# Designing a minibinder against TsaE

The target is TsaE from Cytophagales, a protein involved in making the tRNA modification threonylcarbamoyladenosine. Its site spans strands, loops and helices, mixing charged side chains with exposed aromatic ones.

Target sequence: MMLHFQRLDELDTVAHQLLAEGRQHRVWLFEGDMGAGKTTLIKALCRALGVVSMVQSPTFSIVNEYTTHEGRPVYHFDCYRLRNEAEALDIGMEEYFDSGNYCLVEWPQRVAALWPATYYQIDIMADVDGRRTVKTQLVG

The binder has 64 residues in two helices and starts as: SEFAREHRALRERVVERMRELDALYDAGGITEEEFRRELLAAKAEYNRQLRRLWDKHAAEEYAR

Predicted starting complex, target first:
């Protein structure tokens, strides 16, 4: 799927479109330009999932656990802060990916060995006119 | 698709580079500052190449 948006107030609509396509894939891999709106899109996705805590830009934490109104976890990974792939194994990242709960993964290339067989690939890019292009791929 | 194949090849290259940087850092061959700088450079190069790939295949994307 390919989506476009111009304004940040469109992000809740974009988030619902992504969930409609990808909700059966629980591991979501986020790629794309720095500053293209990944953090803001992740916040919108957390709102759509019913997360009651505010989603913030990565704070150099590897794993953030958010909780929905219904008490279900949503896991947010910033893999830039990993020292290496062995650290991902040490924190049990594979167990999170197998949990059946949503895992929102930034810098997924840092943990390429741990990617599950099924995942939702999300690329976001800023165009020269201030538009954002979101390209998605269901894998598995 | 040709886009999917080219994207996978691009991803494999950046993953290989990041693993090289991990090994250098673990062996003490570079500082943490150098490690983080090189990771950011590798990601920036990957993002530049990915954008070029999107632009190259833009007509194919809109035709679907």
């Amino acid at each position: 799927m390919m989506l476009h948006f111009q304004r940040l107030d469109e992000l809740d609509t974009v988030a619902h479109q992504l969930l409609a396509e990808g909700r059966q894939h629980r591991v979501w891999l986020f790629e794309g330009d720095m500053g293209a709106g990944k953090t803001t899109l992740i916040k919108a996705l957390c709102r759509a999932l019913g997360v009651v805590s505010m989603v913030q830009s990565p704070t150099f934490s590897i794993v953030n656990e958010y909780t929905t109104h219904e008490g279900r976890p949503v896991y947010h990974f910033d893999c830039y802060r990993l020292r290496n792939e062995a650290e991902a194994l040490d924190i049990g990242m594979e167990e999170y990916f197998d949990s059946g709960n949503y895992c929102l993964v930034e810098w997924p290339q840092r943990v390429a060995a741990l990617w599950p067989a099924t995942y939702y690939q999300i690329d976001i890019m800023a165009d020269v006119d201030g538009r954002r292009t979101v390209k998605t791929q269901l894998v598995g | 698709s040709e886009f999917a194949r080219e994207h996978r090849a691009l991803r494999e290259r950046v993953v290989e580079r990041m693993r090289e940087l991990d090994a250098l850092y673990d062996a003490g061959g570079i500082t943490e500052e150098e490690f983080r700088r090189e990771l950011l450079a590798a990601k920036a190069e990957y993002n530049r190449q990915l954008r070029r790939l999107w632009d190259k295949h833009a007509a194919e994307e809109y035709a679907r």

Every structure and binding outcome here comes from computational prediction, and none from measurement. Each design is built on the best one so far, the current lead, and compared with it.

## 1. L40F+L50Y+W54V+E61K

Problem: How do four replacements along helix 2 affect the starting binder?

Solution: With L40F+L50Y+W54V+E61K, predicted affinity is far lower, and the binder cannot be placed reliably. In the current lead, Leu40 rests on target Tyr80 and Trp107, Leu50 and Trp54 cover target Asp123 and Met125, and Glu61 pairs with target Lys135. Reshaped packing or the reversed charge could be responsible.

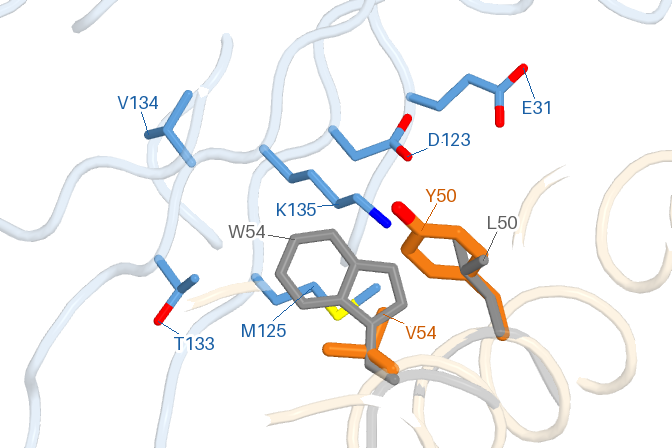
W54V and L50Y, overlaid on the earlier pose near target Asp123, Met125 and Lys135, with old side chains gray, new ones orange and target residues blue. In every panel, a dashed line is a polar contact in that particular model; some don't hold up in repeat predictions, and the text doesn't count them.

## 2. R19T+E61K

Problem: What follows from changing one charged residue on each helix?

Solution: R19T+E61K is strongly disfavored by the calculation, which finds no dependable binding arrangement. Binder Arg19 and Glu61 form salt bridges with target Glu85 and Lys135, respectively. Threonine is short and neutral, and lysine would face a like charge, so both pairings are probably lost.

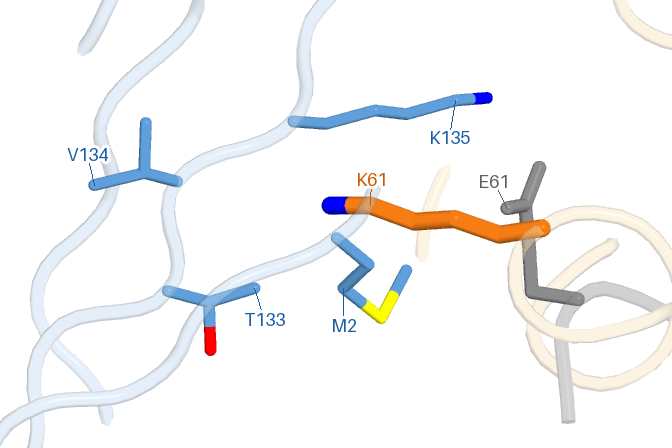
E61K on the earlier pose, near target Thr133 and Lys135.

## 3. F3V+D26N

Problem: How do valine and asparagine fare at opposite ends of helix 1?

Solution: F3V+D26N is expected to be a much weaker binder, and its placement is uncertain. Binder Phe3 lies against target Lys135, while binder Asp26 pairs with target Arg83 and hydrogen-bonds to Asn84. Valine offers less surface and asparagine has no charge; either could matter.

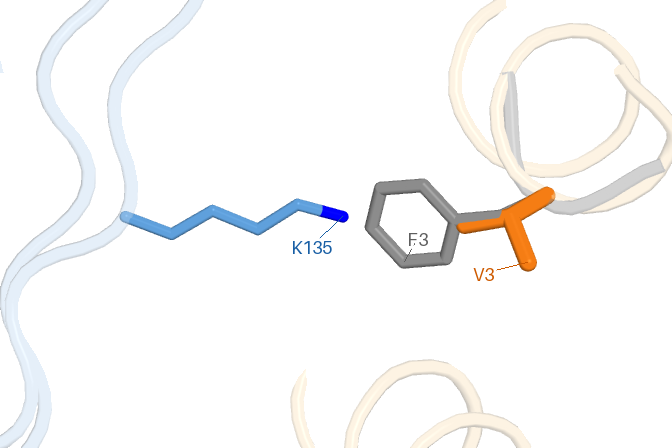
F3V on the earlier pose, beside target Lys135.

## 4. K43Y+W54M

Problem: What if helix 2 gains one aromatic side chain and gives up another?

Solution: K43Y+W54M has higher predicted affinity and becomes the current lead. Binder Lys43 touches target Trp107 and hydrogen-bonds to Gln109. Tyrosine packs against both, adds target Met34 and bonds to the backbone of Gly32. Binder Met54 keeps the tryptophan's contacts with target Asp123, Met125 and Lys135, but not Thr133. Elsewhere, binder His7 gains a hydrogen bond to target Glu31. Broader packing by the new ring may help, though neither replacement is tested alone.

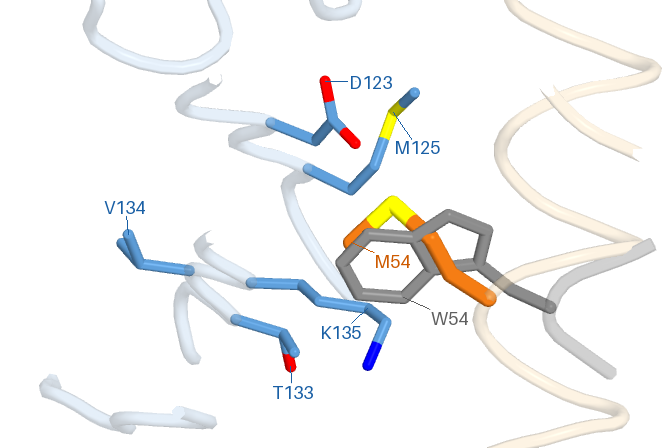
W54M among target Asp123, Met125, Thr133 and Lys135.

## 5. F3Y+R36P+L40S+L50R

Problem: What do a proline and three more polar side chains do?

Solution: Predicted affinity is lower for F3Y+R36P+L40S+L50R. Binder Tyr3 gains a hydrogen bond to target Asp123, and Arg50 gains one to the backbone of target Ile124. However, Pro36 loses the arginine's hold on target Tyr80, and Ser40 only grazes that ring, whereas leucine also reaches target Met34 and Trp107. These losses, perhaps with helix strain from proline, seem to outweigh the gains.

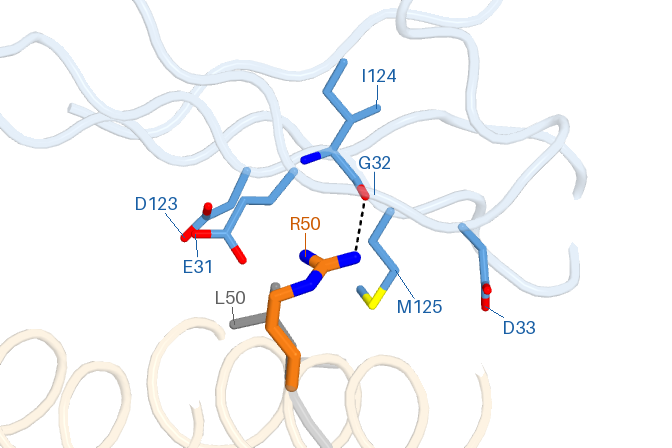
L50R near target Glu31, Asp123 and Ile124.

## 6. M18F+D55R

Problem: How does the binder respond to a ring at position 18 and a positive charge at 55?

Solution: M18F+D55R leaves predicted affinity about the same and is not kept. Binder Phe18 meets target Trp107, Gln109 and Arg110, just as methionine does. Binder Asp55 has no lasting partner, whereas arginine reaches target Met125 and pairs with Asp127. Hydrogen bonds from binder Tyr43 and Arg51 to the target backbone disappear, possibly offsetting that gain.

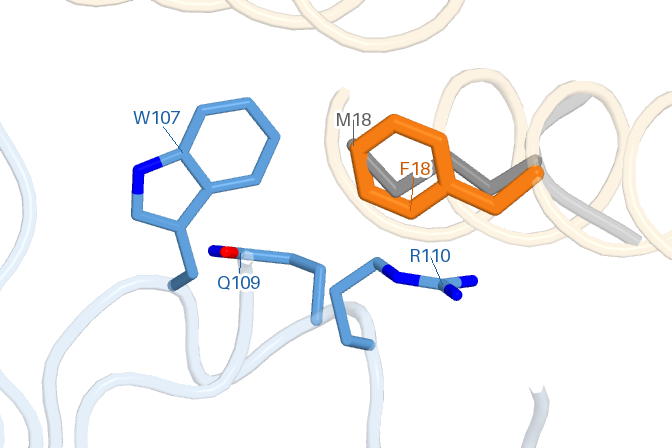
M18F beside target Trp107, Gln109 and Arg110.

## 7. F3Q+D22F+D26S+L40H

Problem: What happens when two aspartates and two hydrophobic residues are exchanged?

Solution: The calculation strongly disfavors F3Q+D22F+D26S+L40H and gives no trustworthy complex. In the current lead, Asp22 and Asp26 pair with target Arg110 and Arg83, and neutral replacements cannot form those salt bridges. Polar residues at binder positions 3 and 40 may also pack less well against target Lys135 and Trp107, respectively.

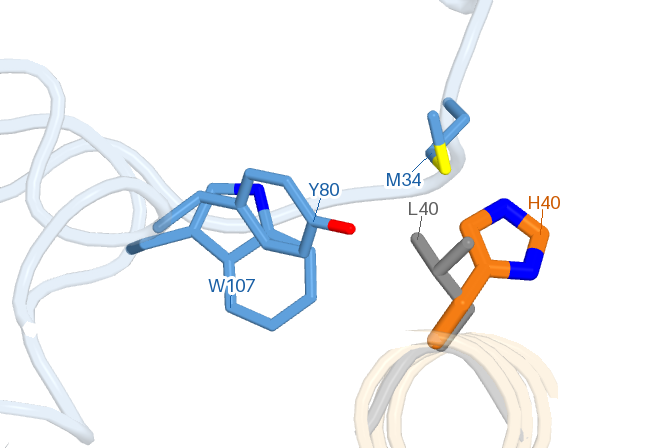
L40H on the earlier pose, near target Met34, Tyr80 and Trp107.

## 8. H7R+M18F

Problem: How does phenylalanine at 18 fare alongside arginine at 7?

Solution: H7R+M18F is expected to be a stronger binder and takes over as the current lead. Binder His7 hydrogen-bonds to target Glu31 and Gln137; the longer, positive arginine forms salt bridges with both Glu31 and Asp123. Binder Phe18 again keeps the methionine's partners. Since design 6 also contains M18F and shows no gain, Arg7 is the likelier contributor, although it is not tested alone.

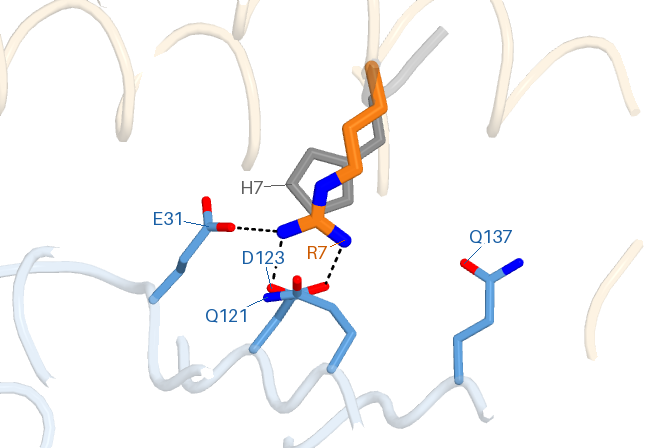
H7R among target Glu31, Gln121, Asp123 and Gln137.

## 9. R11Y+D22H+F35Y+Y46K

Problem: What comes of redistributing rings and charges across both helices?

Solution: R11Y+D22H+F35Y+Y46K has far lower predicted affinity. Binder Tyr11 and His22 give up salt bridges to target Glu31 and Arg110, and binder Arg7 also loses its bridge to Glu31. Binder Lys46 now pairs with that glutamate but lacks the tyrosine's contacts with target Gln109. New hydrogen bonds, including those from binder Tyr35 to target Arg83 and Arg110, apparently do not compensate.

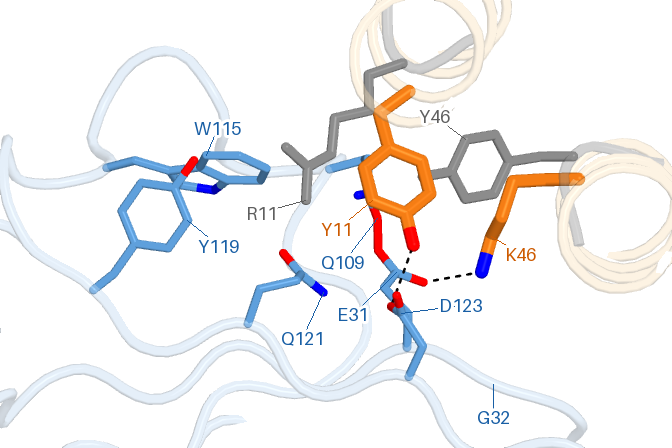
R11Y and Y46K near target Glu31, Gln109, Trp115 and Asp123.

## 10. A4I+Y43D+L50R+R51D

Problem: What if helix 2 takes a new charge pattern while position 4 grows?

Solution: A4I+Y43D+L50R+R51D is favored by the calculation, and all four replacements carry forward. Where binder Leu50 touches only target Met125, arginine pairs with Glu31 and Asp123 and bonds to the backbone of Glu31 and Ile124. Binder Ile4 reaches target Gln137, which alanine does not. Binder Asp43 and Asp51 lose hydrogen bonds but stay against target Trp107 and Met125, respectively.

The Arg50 network plausibly helps. Yet the same replacement forms no salt bridges in design 5, so its value probably depends on the surrounding residues.

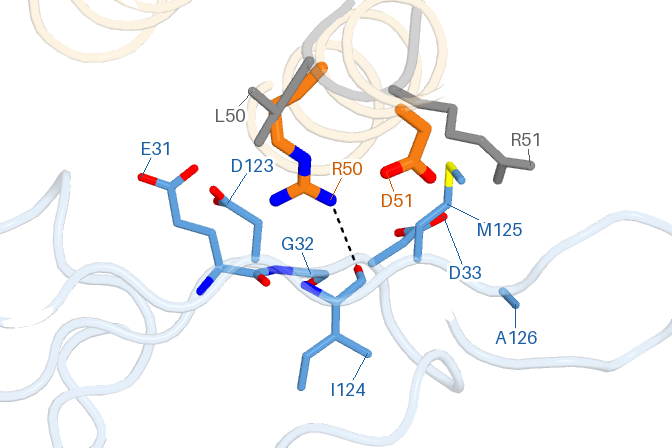
L50R and R51D near target Glu31, Asp123, Ile124 and Met125.

## 11. R7K+R19Y+Y25K+N47R

Problem: How does rearranging the binder's positive side chains play out?

Solution: R7K+R19Y+Y25K+N47R is expected to bind much more weakly, with no clear position on the target. Lysine may not span two target acids as binder Arg7 does, and Tyr19 cannot form a salt bridge with target Glu85. Binder Lys25 would put a positive charge where tyrosine meets target Arg83, while Arg47 might crowd target Gly32 and Asp33.

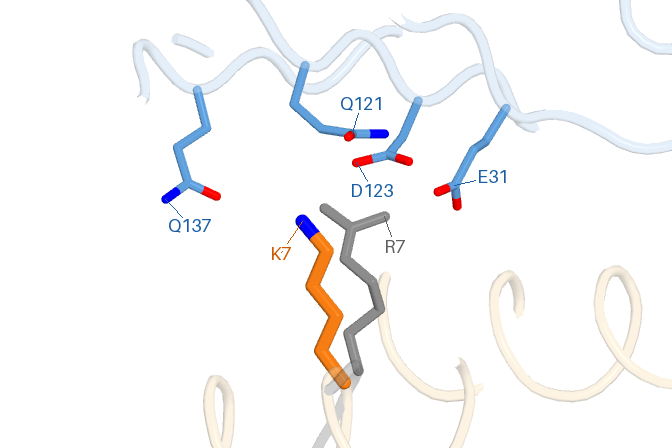
R7K on the earlier pose, near target Glu31, Gln121 and Asp123.

## 12. F35H+D55R

Problem: What does arginine at 55 do when combined with histidine at 35?

Solution: Predicted affinity is essentially unchanged by F35H+D55R, so the current lead stays. Binder Phe35 rests on target Arg83, which histidine only brushes. Binder Arg55 removes a negative charge near target Asp127 and still touches Met125, but forms no salt bridge this time. Small gains and losses may cancel.

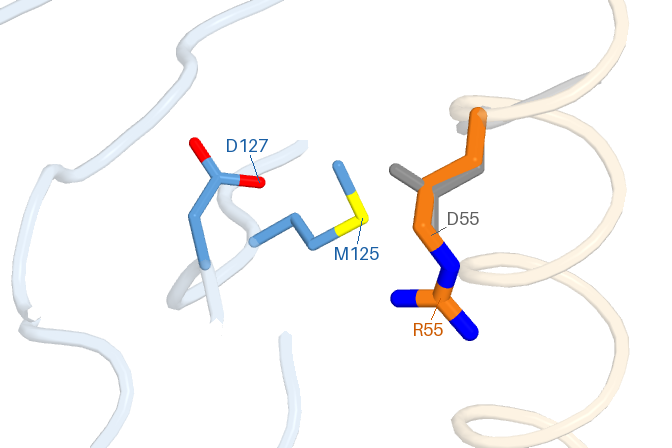
D55R beside target Met125 and Asp127.

## 13. R19N+N47K

Problem: What if a positive charge moves from position 19 to 47?

Solution: Predicted affinity falls steeply with R19N+N47K, and the modelled complex is unreliable. Binder Asn19 lacks the charge to pair with target Glu85. Binder Asn47 fits against target Gly32 and Asp33, where a longer lysine may sit poorly. All three designs that replace Arg19 fare badly, which suggests that its salt bridge matters.

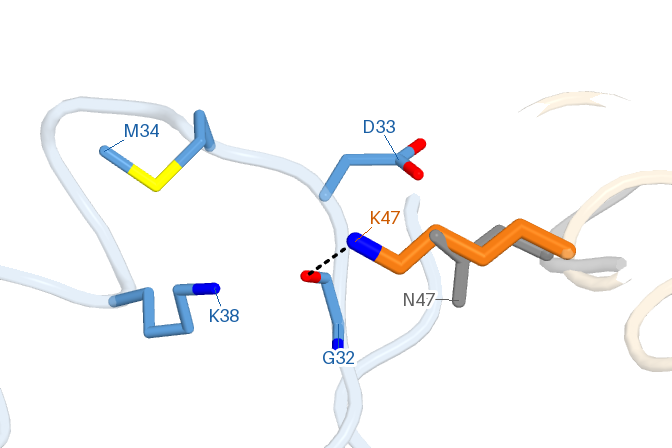
N47K near target Gly32, Asp33 and Lys38.

## 14. V15W+D22W+R36Y+Y46H

Problem: How do four replacements with ring-bearing side chains affect the interface?

Solution: V15W+D22W+R36Y+Y46H is heavily disfavored by the calculation, leaving its contacts unknown. Binder Val15 sits against target Gln109 and Ala112, where tryptophan may be too bulky. Also at risk are binder Asp22's salt bridge to target Arg110, Arg36's bonds to the target backbone from Tyr80 to Leu82, and Tyr46's bonds to target Glu31 and Gln109.

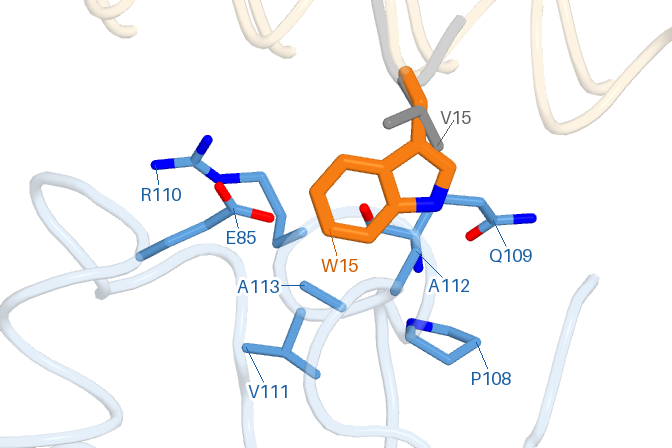
V15W on the earlier pose, near target Gln109, Arg110 and Ala112.

## 15. R13E+Y25W+F35H+L40F

Problem: What results from a charge reversal at 13 and different rings at 25, 35 and 40?

Solution: R13E+Y25W+F35H+L40F is expected to bind about as well as the current lead and is not adopted. Binder position 13 has no stable target contact either way. Binder Phe40 keeps the leucine's partners, target Tyr80 and Trp107. Binder Trp25 stays on target Arg83 without the tyrosine's hydrogen bond, and His35 makes only glancing contact. Largely preserved packing may explain the tolerance.

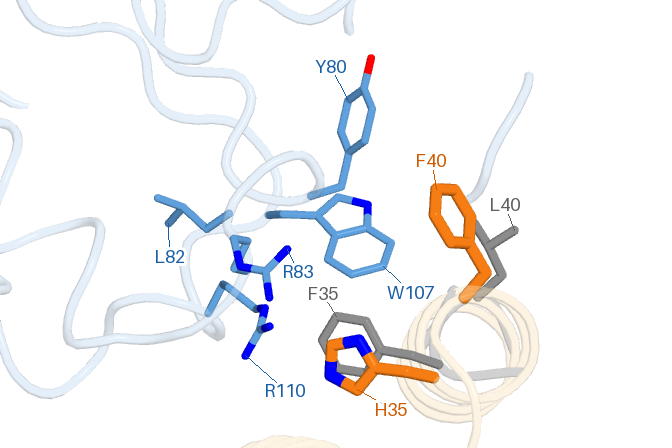
L40F and F35H near target Tyr80, Arg83, Trp107 and Arg110.

## 16. R11E+F35M

Problem: What about a charge reversal at 11, with methionine at 35?

Solution: R11E+F35M is expected to be a far weaker binder, and no convincing placement emerges. Binder Arg11 pairs with target Glu31, lies against Trp115 and hydrogen-bonds to Gln121. Glutamate would probably repel Glu31. Because binder position 35 tolerates histidine in designs 12 and 15, the reversal is the likelier cause.

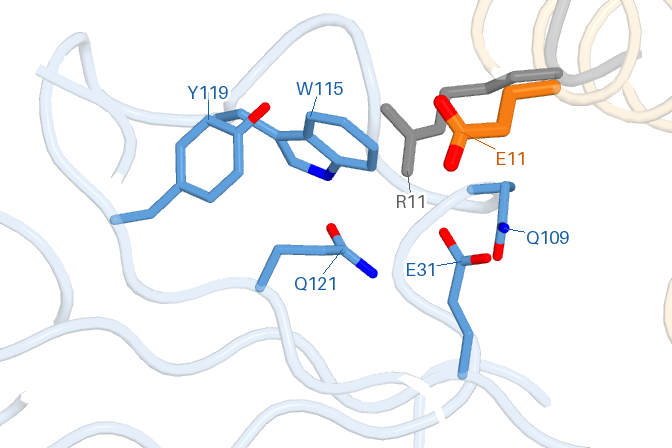
R11E on the earlier pose, near target Glu31, Trp115 and Gln121.

## 17. R7Q+F18V+N47Y+D51V

Problem: How do four uncharged replacements, two on each helix, fare?

Solution: For R7Q+F18V+N47Y+D51V, predicted affinity is much lower and the binding geometry is unresolved. Glutamine cannot reproduce binder Arg7's salt bridges, and Val18 offers target Trp107 less surface than phenylalanine does. Binder Tyr47 may crowd the target loop at Gly32, while the effect of Val51 beside target Met125 is unclear.

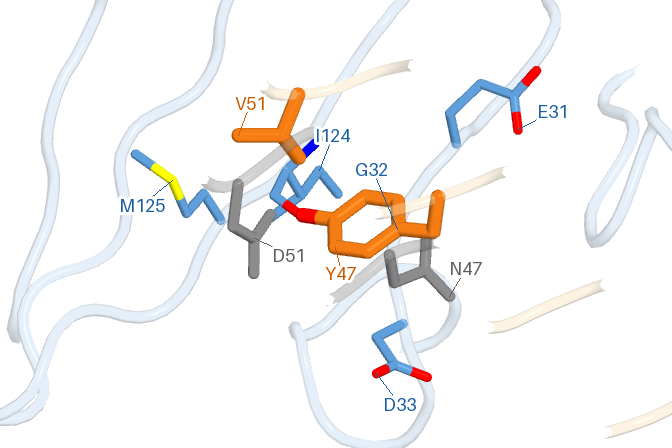
N47Y and D51V near target Gly32, Asp33 and Met125.

## What this target wants

The best overall is design 10, whose predicted affinity is far higher than that of the starting binder. It carries A4I+H7R+M18F+K43D+L50R+R51D+W54M.

Final sequence: SEFIRERRALRERVVERFRELDALYDAGGITEEEFRRELLAADAEYNRQRDRLMDKHAAEEYAR

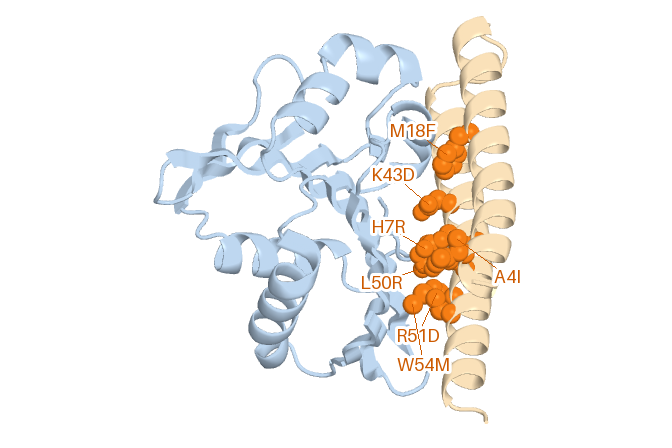
The final complex, with the target pale blue, the binder pale orange and side chains that differ from the start as orange spheres.

The predictions favor a binder that matches two oppositely charged patches. Target Glu31 and Asp123 are met by binder arginines at 7 and 50, with Arg11 also pairing with Glu31. Around target Arg83, Asn84 and Arg110, the favored binder has aspartates at 22 and 26 and an aromatic ring at 25. Nearby, its Arg19 pairs with target Glu85.

Between these patches, the predictions favor sizeable hydrophobic side chains against target Trp107: methionine or phenylalanine at 18, and leucine or phenylalanine at 40. Binder Arg36 and Tyr46 supply hydrogen bonds, Met54 covers target Met125, and the compact Val15 and Asn47 fit close to the target surface. Binder positions 13, 35 and 55 appear more permissive.

Because replacements always come in groups, these preferences are inferences. The calculation generally disfavors designs that neutralize or reverse the paired charges, put small or polar residues at 18 or 40, or add bulk at 15 or 47.